The target was a DUF1918 domain-containing protein from Actinomycetes.

Target sequence: MKAQPGDWLVVHSHIEGRHDRRAEILATGPDGEPPFTVRWTDDEHEGLFFPGPDSQILTPAEQAAHARAEAELIDRVQATIGRTTTDR

Starting binder sequence: SREERRRWLLWVFRAVLRLAERYARSPRDREKVRRLRELLRRYRDDPFRLGKVAAREFFGIDDLDEDDEENYSYYGNLMAELAEEMRRRRAQ

In silico complex, binder last:
């Protein structure tokens, strides 16, 4: 599994019963090979990471598209919640 | 799959061993490299057990199920941390 600096990482966590973790890939090995140096978005910790079967690599464009889609969904949900609350 | 997780974990252990051999400078870190090499040799046919034994030996962690393949990612993250710690000590 190869990546470039600026790509994004999503990792499913099974041990802690927690939701997925996300990280920015800061550096790679030669030819984009792992291990990666990543910065985790939830605690800003930087460290080495070996991508595995439950890892997903996103390009910057894919990450931006996911962020935009999520923001649009949140806006729709908030508009619905706000309308319902106001009408009560 | 289980077989993909087994192959991945072995790959991580071999990669970490190579990094650790490159980074270790102190006698303590060189002994950790020797132990890691021996554990990999002894447990290569049972990667989930390899992960559990290494977690106990290098981090004192011993409260996980021995054959729980879902711990495989946690074991890999611990091994990545082992290599990173040696790298940081080398840079001092």
């Amino acid at each position: 599994m190869k990546a470039q600096p600026g790509d994004w990482l999503v990792v499913h966590s099974h041990i802690e019963g927690r939701h997925d973790r996300r990280a920015e890939i800061l550096a790679t090995g030669p030819d984009g090979e792992p291990p990666f140096t990543v910065r985790w978005t939830d605690d800003e910790h930087e460290g080495l990471f070996f991508p595995g079967p439950d890892s997903q690599i996103l390009t910057p464009a894919e990450q931006a598209a996911h962020a935009r889609a999520e923001a649009e969904l949140i806006d729709r949900v908030q508009a619905t919640i706000g309308r319902t609350t106001t009408d009560r | 799959s289980r077989e993909e997780r087994r192959r991945w974990l072995l790959w991580v252990f071999r990669a970490v061993l190579r990094l650790a051999e490159r980074y270790a400078r102190s006698p303590r870190d060189r002994e950790k490299v020797r132990r890691l090499r021996e554990l990999l040799r002894r447990y290569r046919d049972d990667p989930f057990r390899l992960g559990k034994v290494a977690a106990r030996e290098f981090f004192g962690i011993d409260d996980l199920d021995e054959d729980d393949e879902e711990n495989y990612s946690y074991y890999g993250n611990l091994m990545a941390e082992l290599a990173e710690e040696m790298r940081r000590r080398r840079a001092q």

No laboratory measurements informed this account: the structures and the effects on binding are all computational predictions.

## E4->F + L19->V

The first candidate carried two swaps on the binder's helix 1. In the template, E4 lightly touched the target's P53, and L19 made slight contact with the target's P35 and F50. Predicted binding after E4->F + L19->V was far weaker, so the template was kept. The model gave no reliable placement for this candidate, so the new contacts could not be read. The loss could not be assigned to either swap.

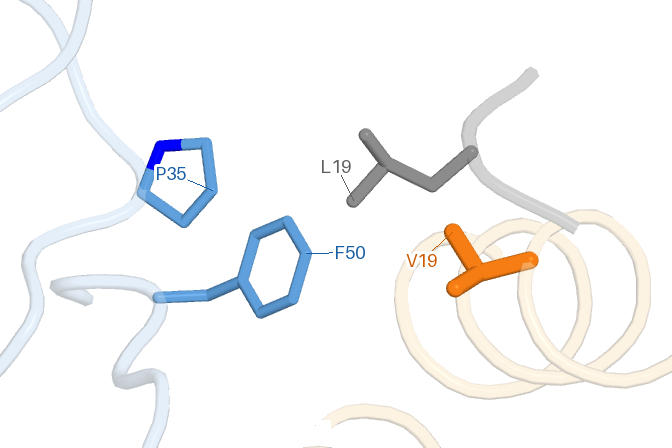
L19->V on the binder, with the old side chain in gray, the new one in orange and the target's P35 and F50 in blue. Throughout, dashed lines are the polar contacts of just the one model drawn; a bond that most other predictions lack is treated as absent in the text.

## Y72->N + N77->Y

Both swaps lay on helix 4 of the binder. Y72 packed against the target's P53 and D54 and hydrogen-bonded to D54, including its backbone, while N77 only grazed the target's F49. Relative to the template, Y72->N + N77->Y made the binder a far poorer predicted partner for the target, and the pair was dropped. The candidate's pose was too uncertain to show what replaced the old contacts. Asparagine lacks tyrosine's aromatic ring, which may have cost packing at P53, but N77->Y could equally have been responsible.

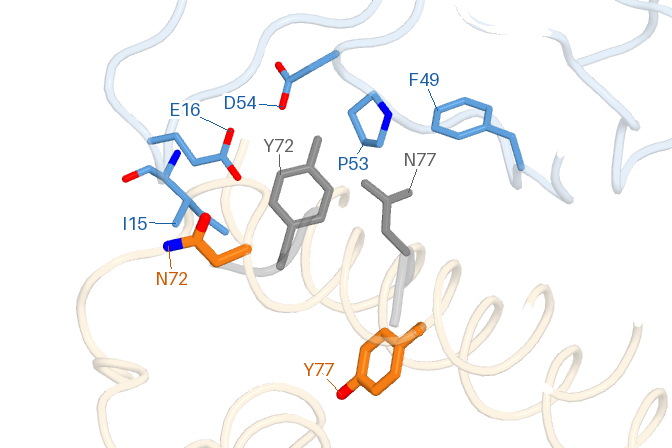
Y72->N and N77->Y laid onto the earlier design's pose, near the target's I15, E16, F49, P53 and D54.

## A15->Q + F58->L

A change was made to the binder at two sites: A15->Q on helix 1 and F58->L on helix 3. A15 packed against the target's F50, whereas F58 had no steady contact with the target. The predicted outcome for binding was essentially no change, and the template stayed as it was. Q15 still packed against F50, and L58, like F58, stayed clear of the target. The retained contact at F50 probably explains why so little was lost.

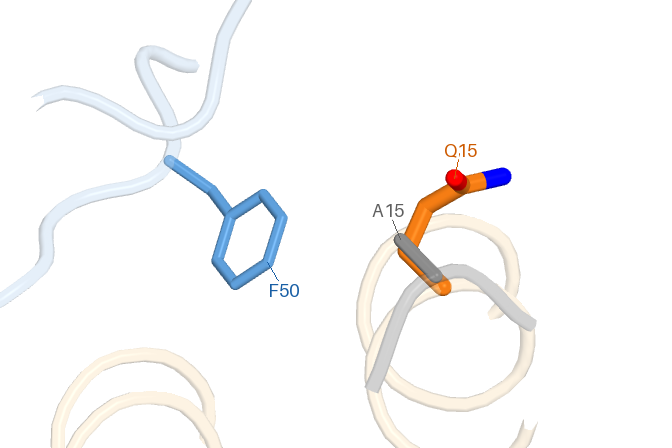
A15->Q on the binder, facing the target's F50.

## E70->D + E84->A

The next candidate shortened one acidic residue on helix 4 and removed another. E70 packed against the target's H14, and E84 lightly touched the target's L48. It was through E70->D + E84->A that the binder was modified, and its predicted affinity for the target rose; both swaps were carried into the new template. D70 now only brushed H14, while A84 packed against L48, as did the binder's R87. The salt bridge between the binder's R5 and the target's D54 disappeared. Replacing a charged side chain with a small nonpolar one beside L48 may have helped, although the two swaps were not separated.

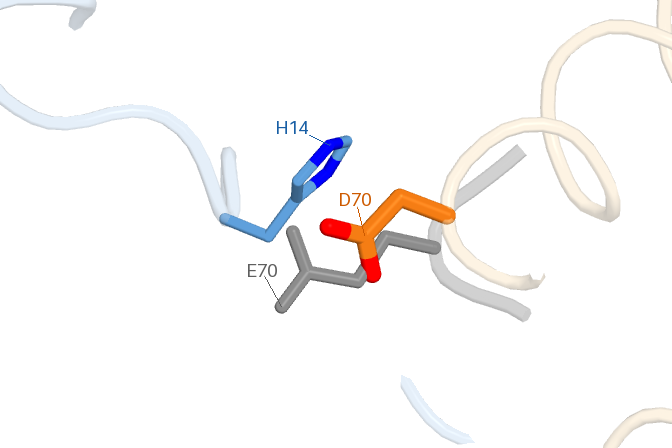
E70->D on the binder, beside the target's H14.

## E81->K + A84->V

Here E81, which lightly touched the target's H45, had its charge reversed, and the newly installed A84, packed against the target's L48, was enlarged. Predicted binding after E81->K + A84->V was far weaker, and A84 was retained in the template. No dependable arrangement of the new side chains emerged. The extra bulk of valine may not have been accommodated beside L48, but the charge reversal at position 81 was an equally open explanation.

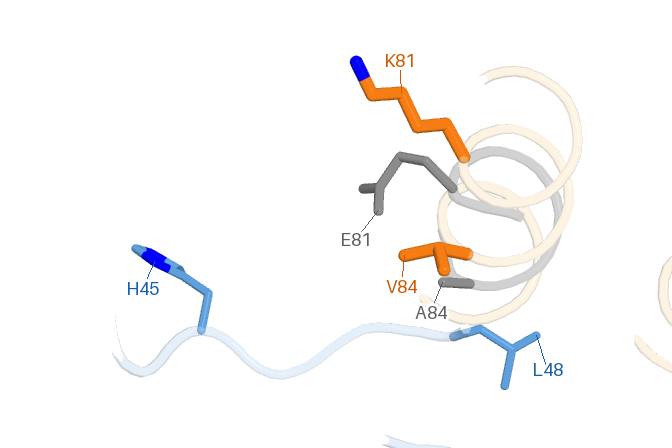
E81->K and A84->V on the binder, near the target's H45 and L48.

## V16->I + R87->L

V16 on helix 1 packed against the target's F50. R87, near the end of helix 4, hydrogen-bonded to the target's T37 and packed against its L48. Relative to the template, V16->I + R87->L made the binder a far poorer predicted partner for the target, and neither swap was kept. The contacts of I16 and L87 could not be resolved with confidence. Leucine cannot form the side-chain hydrogen bond available to arginine, which may have contributed, but the added bulk at position 16 was not tested separately.

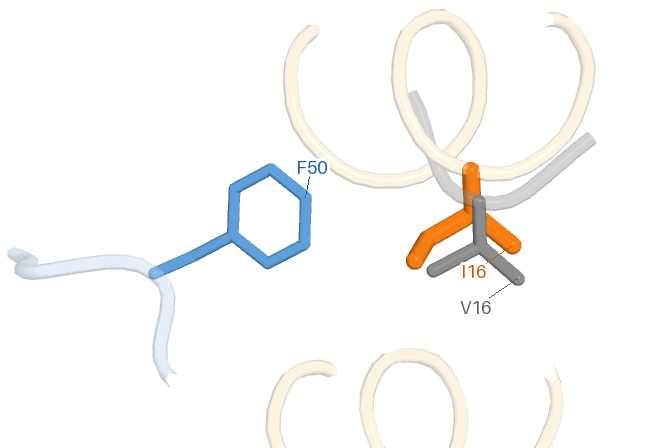
V16->I on the binder, against the target's F50.

## V12->M + A15->I

A change was made to the binder at two neighbouring helix 1 positions, V12->M and A15->I. Both original residues packed against the target's F50. The predicted outcome for binding was a large decline, and the template was unchanged. The model did not settle on a trustworthy pose for the pair. Both new side chains were larger, so crowding around F50 was a plausible cause, though not one that could be traced to a single position.

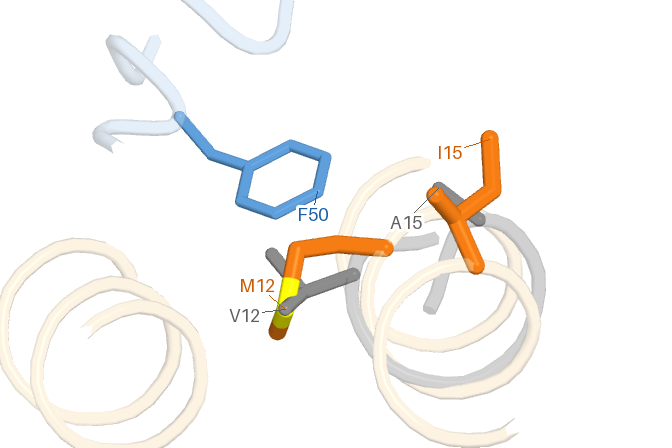
V12->M and A15->I on the binder, around the target's F50.

## W8->Y + R87->Y

W8 on helix 1 packed across the target's F50, P51, G52 and P53 and hydrogen-bonded to the backbone of P51. R87 again contributed its hydrogen bond to the target's T37 and its packing on L48. It was through W8->Y + R87->Y that the binder was modified, and its predicted affinity for the target fell sharply; the template kept W8 and R87. The new contacts were not reliably defined. Tyrosine is aromatic but smaller than tryptophan, so reduced coverage of the target's loop may have mattered, alongside the loss of arginine.

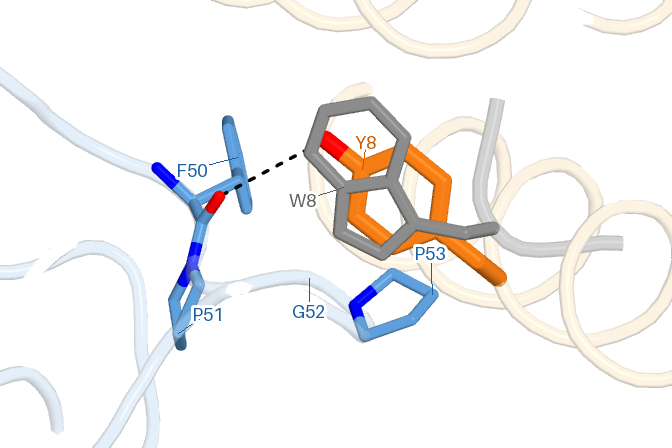
W8->Y on the binder, over the target's F50, P51, G52 and P53.

## V16->T + A83->L

V16 packed against the target's F50, and A83 on helix 4 lightly touched the target's L48. Predicted binding after V16->T + A83->L was weaker, so the template stood. This time the contacts could be read: T16 only skimmed F50, while L83 packed against that same residue. Threonine's greater polarity probably suited the F50 contact less well than valine, and the added leucine did not make up the difference.

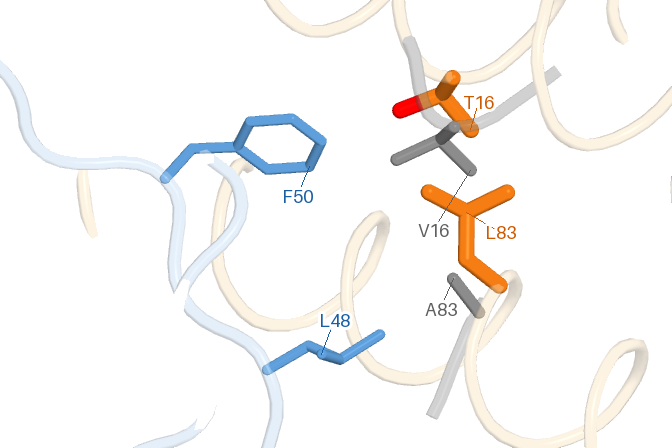
V16->T and A83->L on the binder, near the target's L48 and F50.

## R5->W

This candidate had a single swap on helix 1. In the current template R5 no longer formed its salt bridge and only lightly touched the target's D54. Relative to the template, R5->W made the binder a better predicted partner for the target, and W5 was carried forward. W5 packed against the target's P53 and D54, while the binder's Y72 lost its packing on P53 and its hydrogen bond to D54. The broad aromatic side chain probably gained more from packing against proline than was given up at Y72.

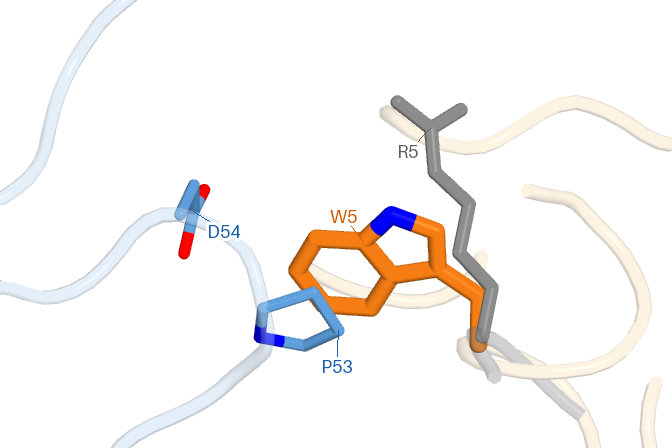
R5->W on the binder, beside the target's P53 and D54.

## E4->Q + A83->G

A change was made to the binder: E4->Q removed a negative charge on helix 1, and A83->G removed a methyl group on helix 4. E4 had lightly touched the target's P53, and A83 its L48. The predicted outcome for binding was a decline, and the template was left alone. Q4 still only touched P53, G83 lost its contact with the target, and the binder's R87 lost its hydrogen bond to T37. The reduced contact on helix 4 was the likelier cause, although the charge change at position 4 could not be excluded.

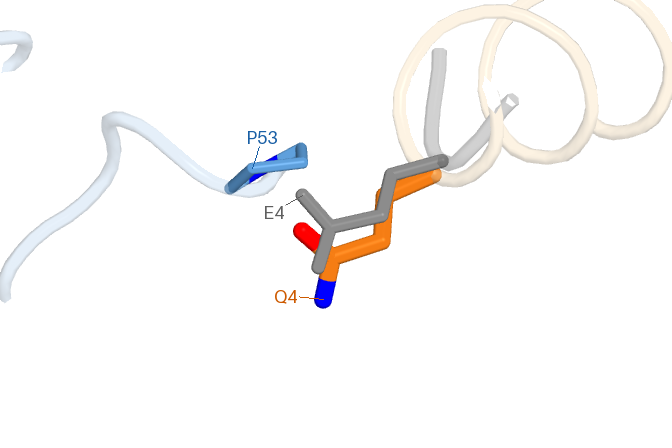
E4->Q on the binder, near the target's P53.

## W5->Y

The recently introduced W5, packed against the target's P53 and D54, was exchanged for a smaller aromatic residue. It was through W5->Y that the binder was modified, and its predicted affinity for the target held roughly steady; W5 remained in the template. Y5 kept the packing on P53 and D54 and added hydrogen bonds to the target's H14 and D54. The binder's W8 also gained a hydrogen bond to the backbone of F50. Tyrosine's polar hydroxyl may have compensated for its smaller surface.

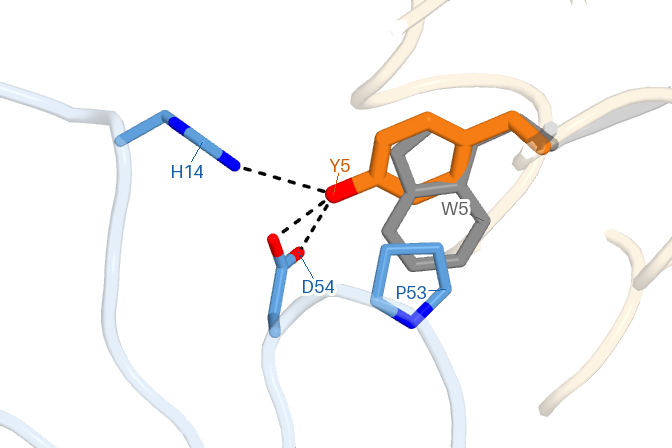
W5->Y on the binder, near the target's H14, P53 and D54.

## W8->Q + E69->L

W8 still packed across the target's F50, P51, G52 and P53, with its hydrogen bond to the backbone of P51. E69 on helix 4 lightly touched the target's H14. Predicted binding after W8->Q + E69->L was far weaker, and both original residues were kept. The candidate yielded no pose firm enough to interpret. Glutamine has no aromatic surface to offer the prolines and F50, a likely contributor, but E69->L was not isolated.

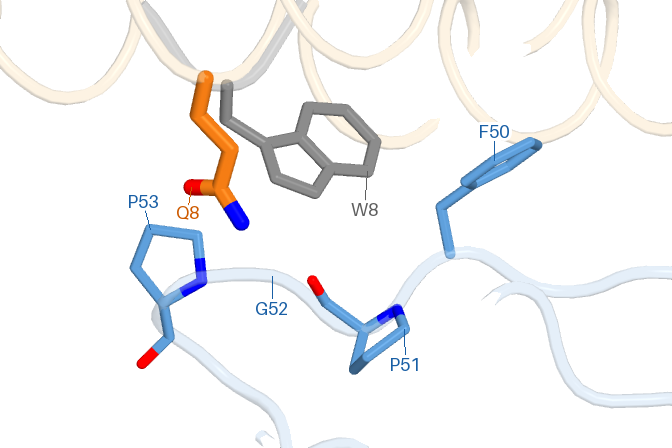
W8->Q laid onto the earlier design's pose, over the target's F50, P51, G52 and P53.

## E81->Q + A83->S

In the current template E81 had no steady contact with the target, and A83 lightly touched the target's L48. Relative to the template, E81->Q + A83->S made the binder a poorer predicted partner for the target, and the swaps were discarded. Q81 remained without steady contact, and S83 touched L48 as lightly as alanine had. The contacts therefore did not explain the decline.

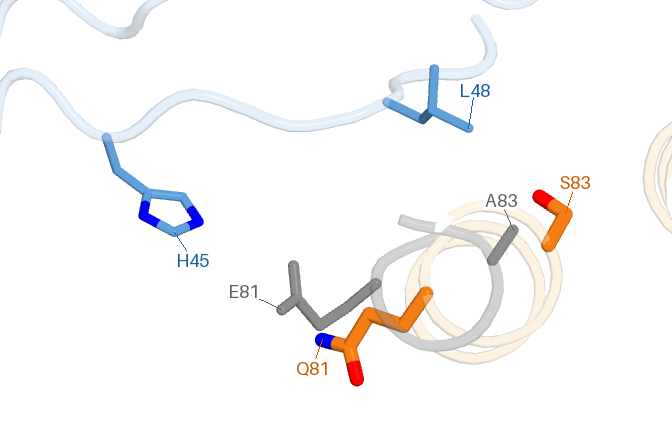
E81->Q and A83->S on the binder, near the target's H45 and L48.

## V12->F + A84->F

A change was made to the binder at two contact positions: V12->F, where valine packed against the target's F50, and A84->F, where alanine packed against the target's L48. The predicted outcome for binding was a large decline, and the template retained V12 and A84. The new phenylalanines could not be placed with confidence. Both were much larger than the residues they replaced, so a poor fit was likely, but its location remained unknown.

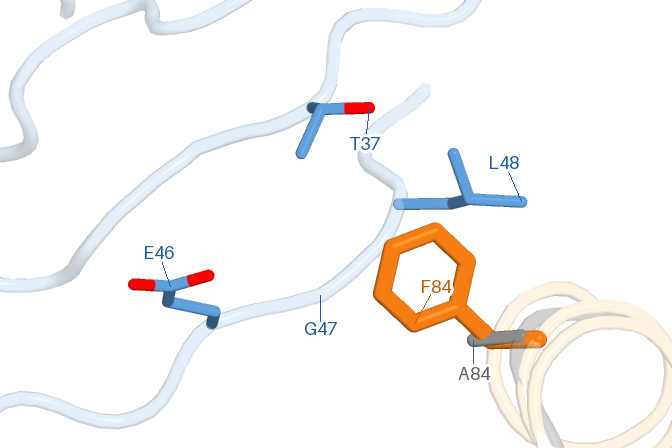
A84->F laid onto the earlier design's pose, near the target's T37, E46, G47 and L48.

## S73->R + R87->M

S73 on helix 4 had no steady contact with the target, while R87 hydrogen-bonded to the target's T37 and packed against its L48. It was through S73->R + R87->M that the binder was modified, and its predicted affinity for the target rose; both swaps entered the template. R73 formed a salt bridge with the target's D54, and M87 only lightly touched L48. The new pairing of opposite charges probably outweighed the contacts lost at position 87.

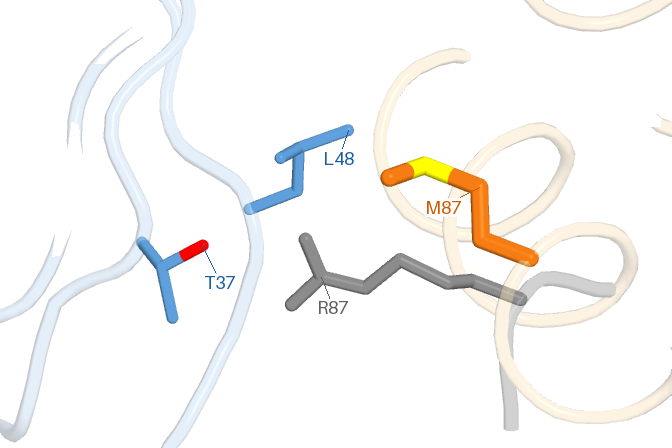
R87->M on the binder, near the target's T37 and L48.

## A83->F

A83, still in light contact with the target's L48, was replaced alone. Predicted binding after A83->F was weaker, and alanine was kept. F83 packed against L48, and the binder's L19 gained packing on the target's P35. These additional contacts did not account for the decline; they showed only that more packing did not guarantee a better prediction.

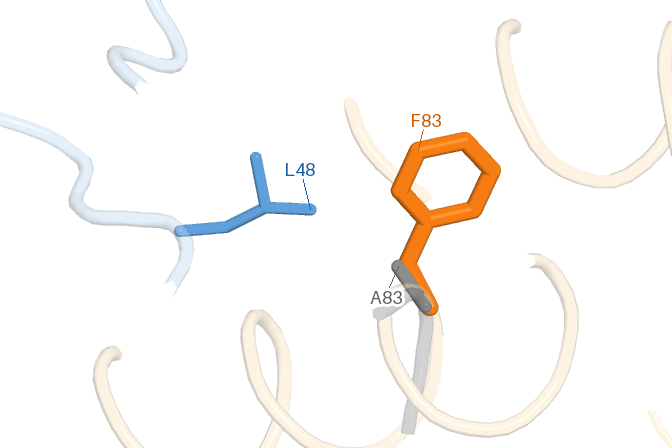
A83->F on the binder, against the target's L48.

## A15->R + A83->L

A15 packed against the target's F50, and A83 lightly touched the target's L48. Relative to the template, A15->R + A83->L made the binder a better predicted partner for the target, and both swaps were adopted. R15 kept its packing on F50, formed a salt bridge with the target's E33 and hydrogen-bonded to the backbone of P30 and P34. L83 packed against P35. Elsewhere on the binder, W5 gained packing on G52, L19 on P30 and N77 on F49. The positive charge opposite E33 was a likely source of the gain, though L83 may have shared in it.

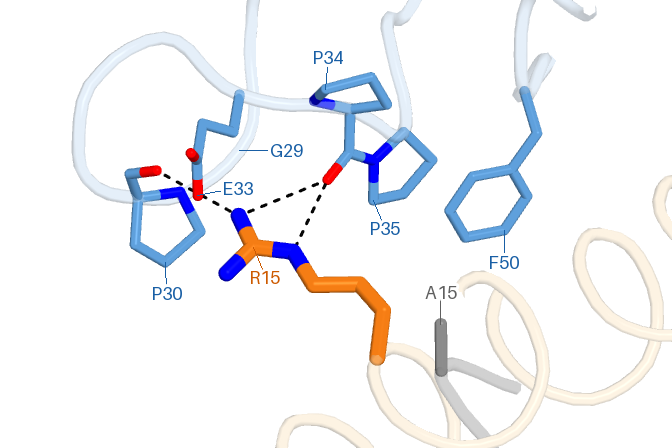
A15->R on the binder, near the target's G29, P30, E33, P34, P35 and F50.

## The final design

This last candidate was the overall best, with far stronger predicted binding than the starting design. It combined R5->W, A15->R, E70->D, S73->R, A83->L, E84->A and R87->M.

Final binder sequence: SREEWRRWLLWVFRRVLRLAERYARSPRDREKVRRLRELLRRYRDDPFRLGKVAAREFFGIDDLDEDDEDNYRYYGNLMAELLAEMMRRRAQ

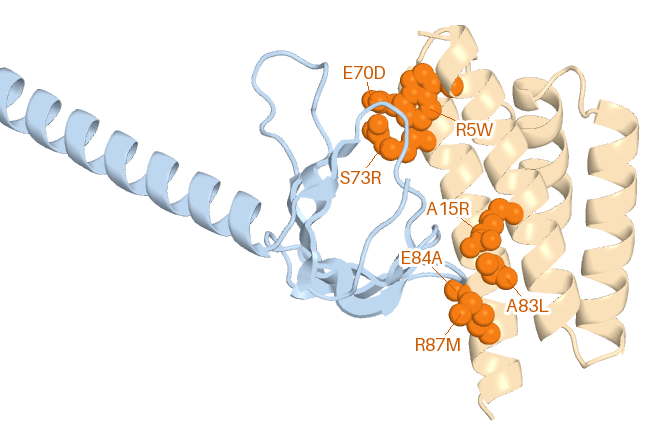
The whole final complex, with the target in pale blue, the binder in pale orange and the side chains changed from the start shown as orange spheres.

## What this target wants from a binder

The predictions favoured a largely nonpolar helix 1 surface over the target's F50 and its proline-rich loops. W8 was central: both candidates that replaced it, with tyrosine or glutamine, were predicted to bind far worse, although each carried a second swap. W11 packed against P34 and F50 in the final model but was never varied. At position 5 an aromatic residue was favoured over arginine, with tryptophan and tyrosine about equivalent.

V12 and V16 were best left as valine among the residues tried. Larger replacements at both positions, and threonine at 16, accompanied declines, always in paired swaps. Position 15 was more permissive: glutamine was tolerated and arginine accompanied a gain, whereas isoleucine appeared in a far poorer candidate alongside V12->M.

On helix 4, the predictions favoured positive charge at position 73, opposite D54, and small, nonpolar alanine at position 84, beside L48. Valine and phenylalanine at 84 both appeared in much poorer candidates, again with other swaps. Position 83 depended on its surroundings: leucine accompanied a decline with V16->T but a gain with A15->R, while phenylalanine alone was unfavourable. Position 87 was similarly unsettled, since methionine was accepted alongside S73->R, but leucine and tyrosine appeared in failed pairs.

Overall, the predictions favoured aromatic cover over the target's F50-to-P53 stretch, compact nonpolar residues where the helices met F50 and L48, and arginines placed to meet E33 and D54. They advised against trimming W8 or adding bulk at 12, 16 or 84, with the caution that most of these lessons rested on paired swaps.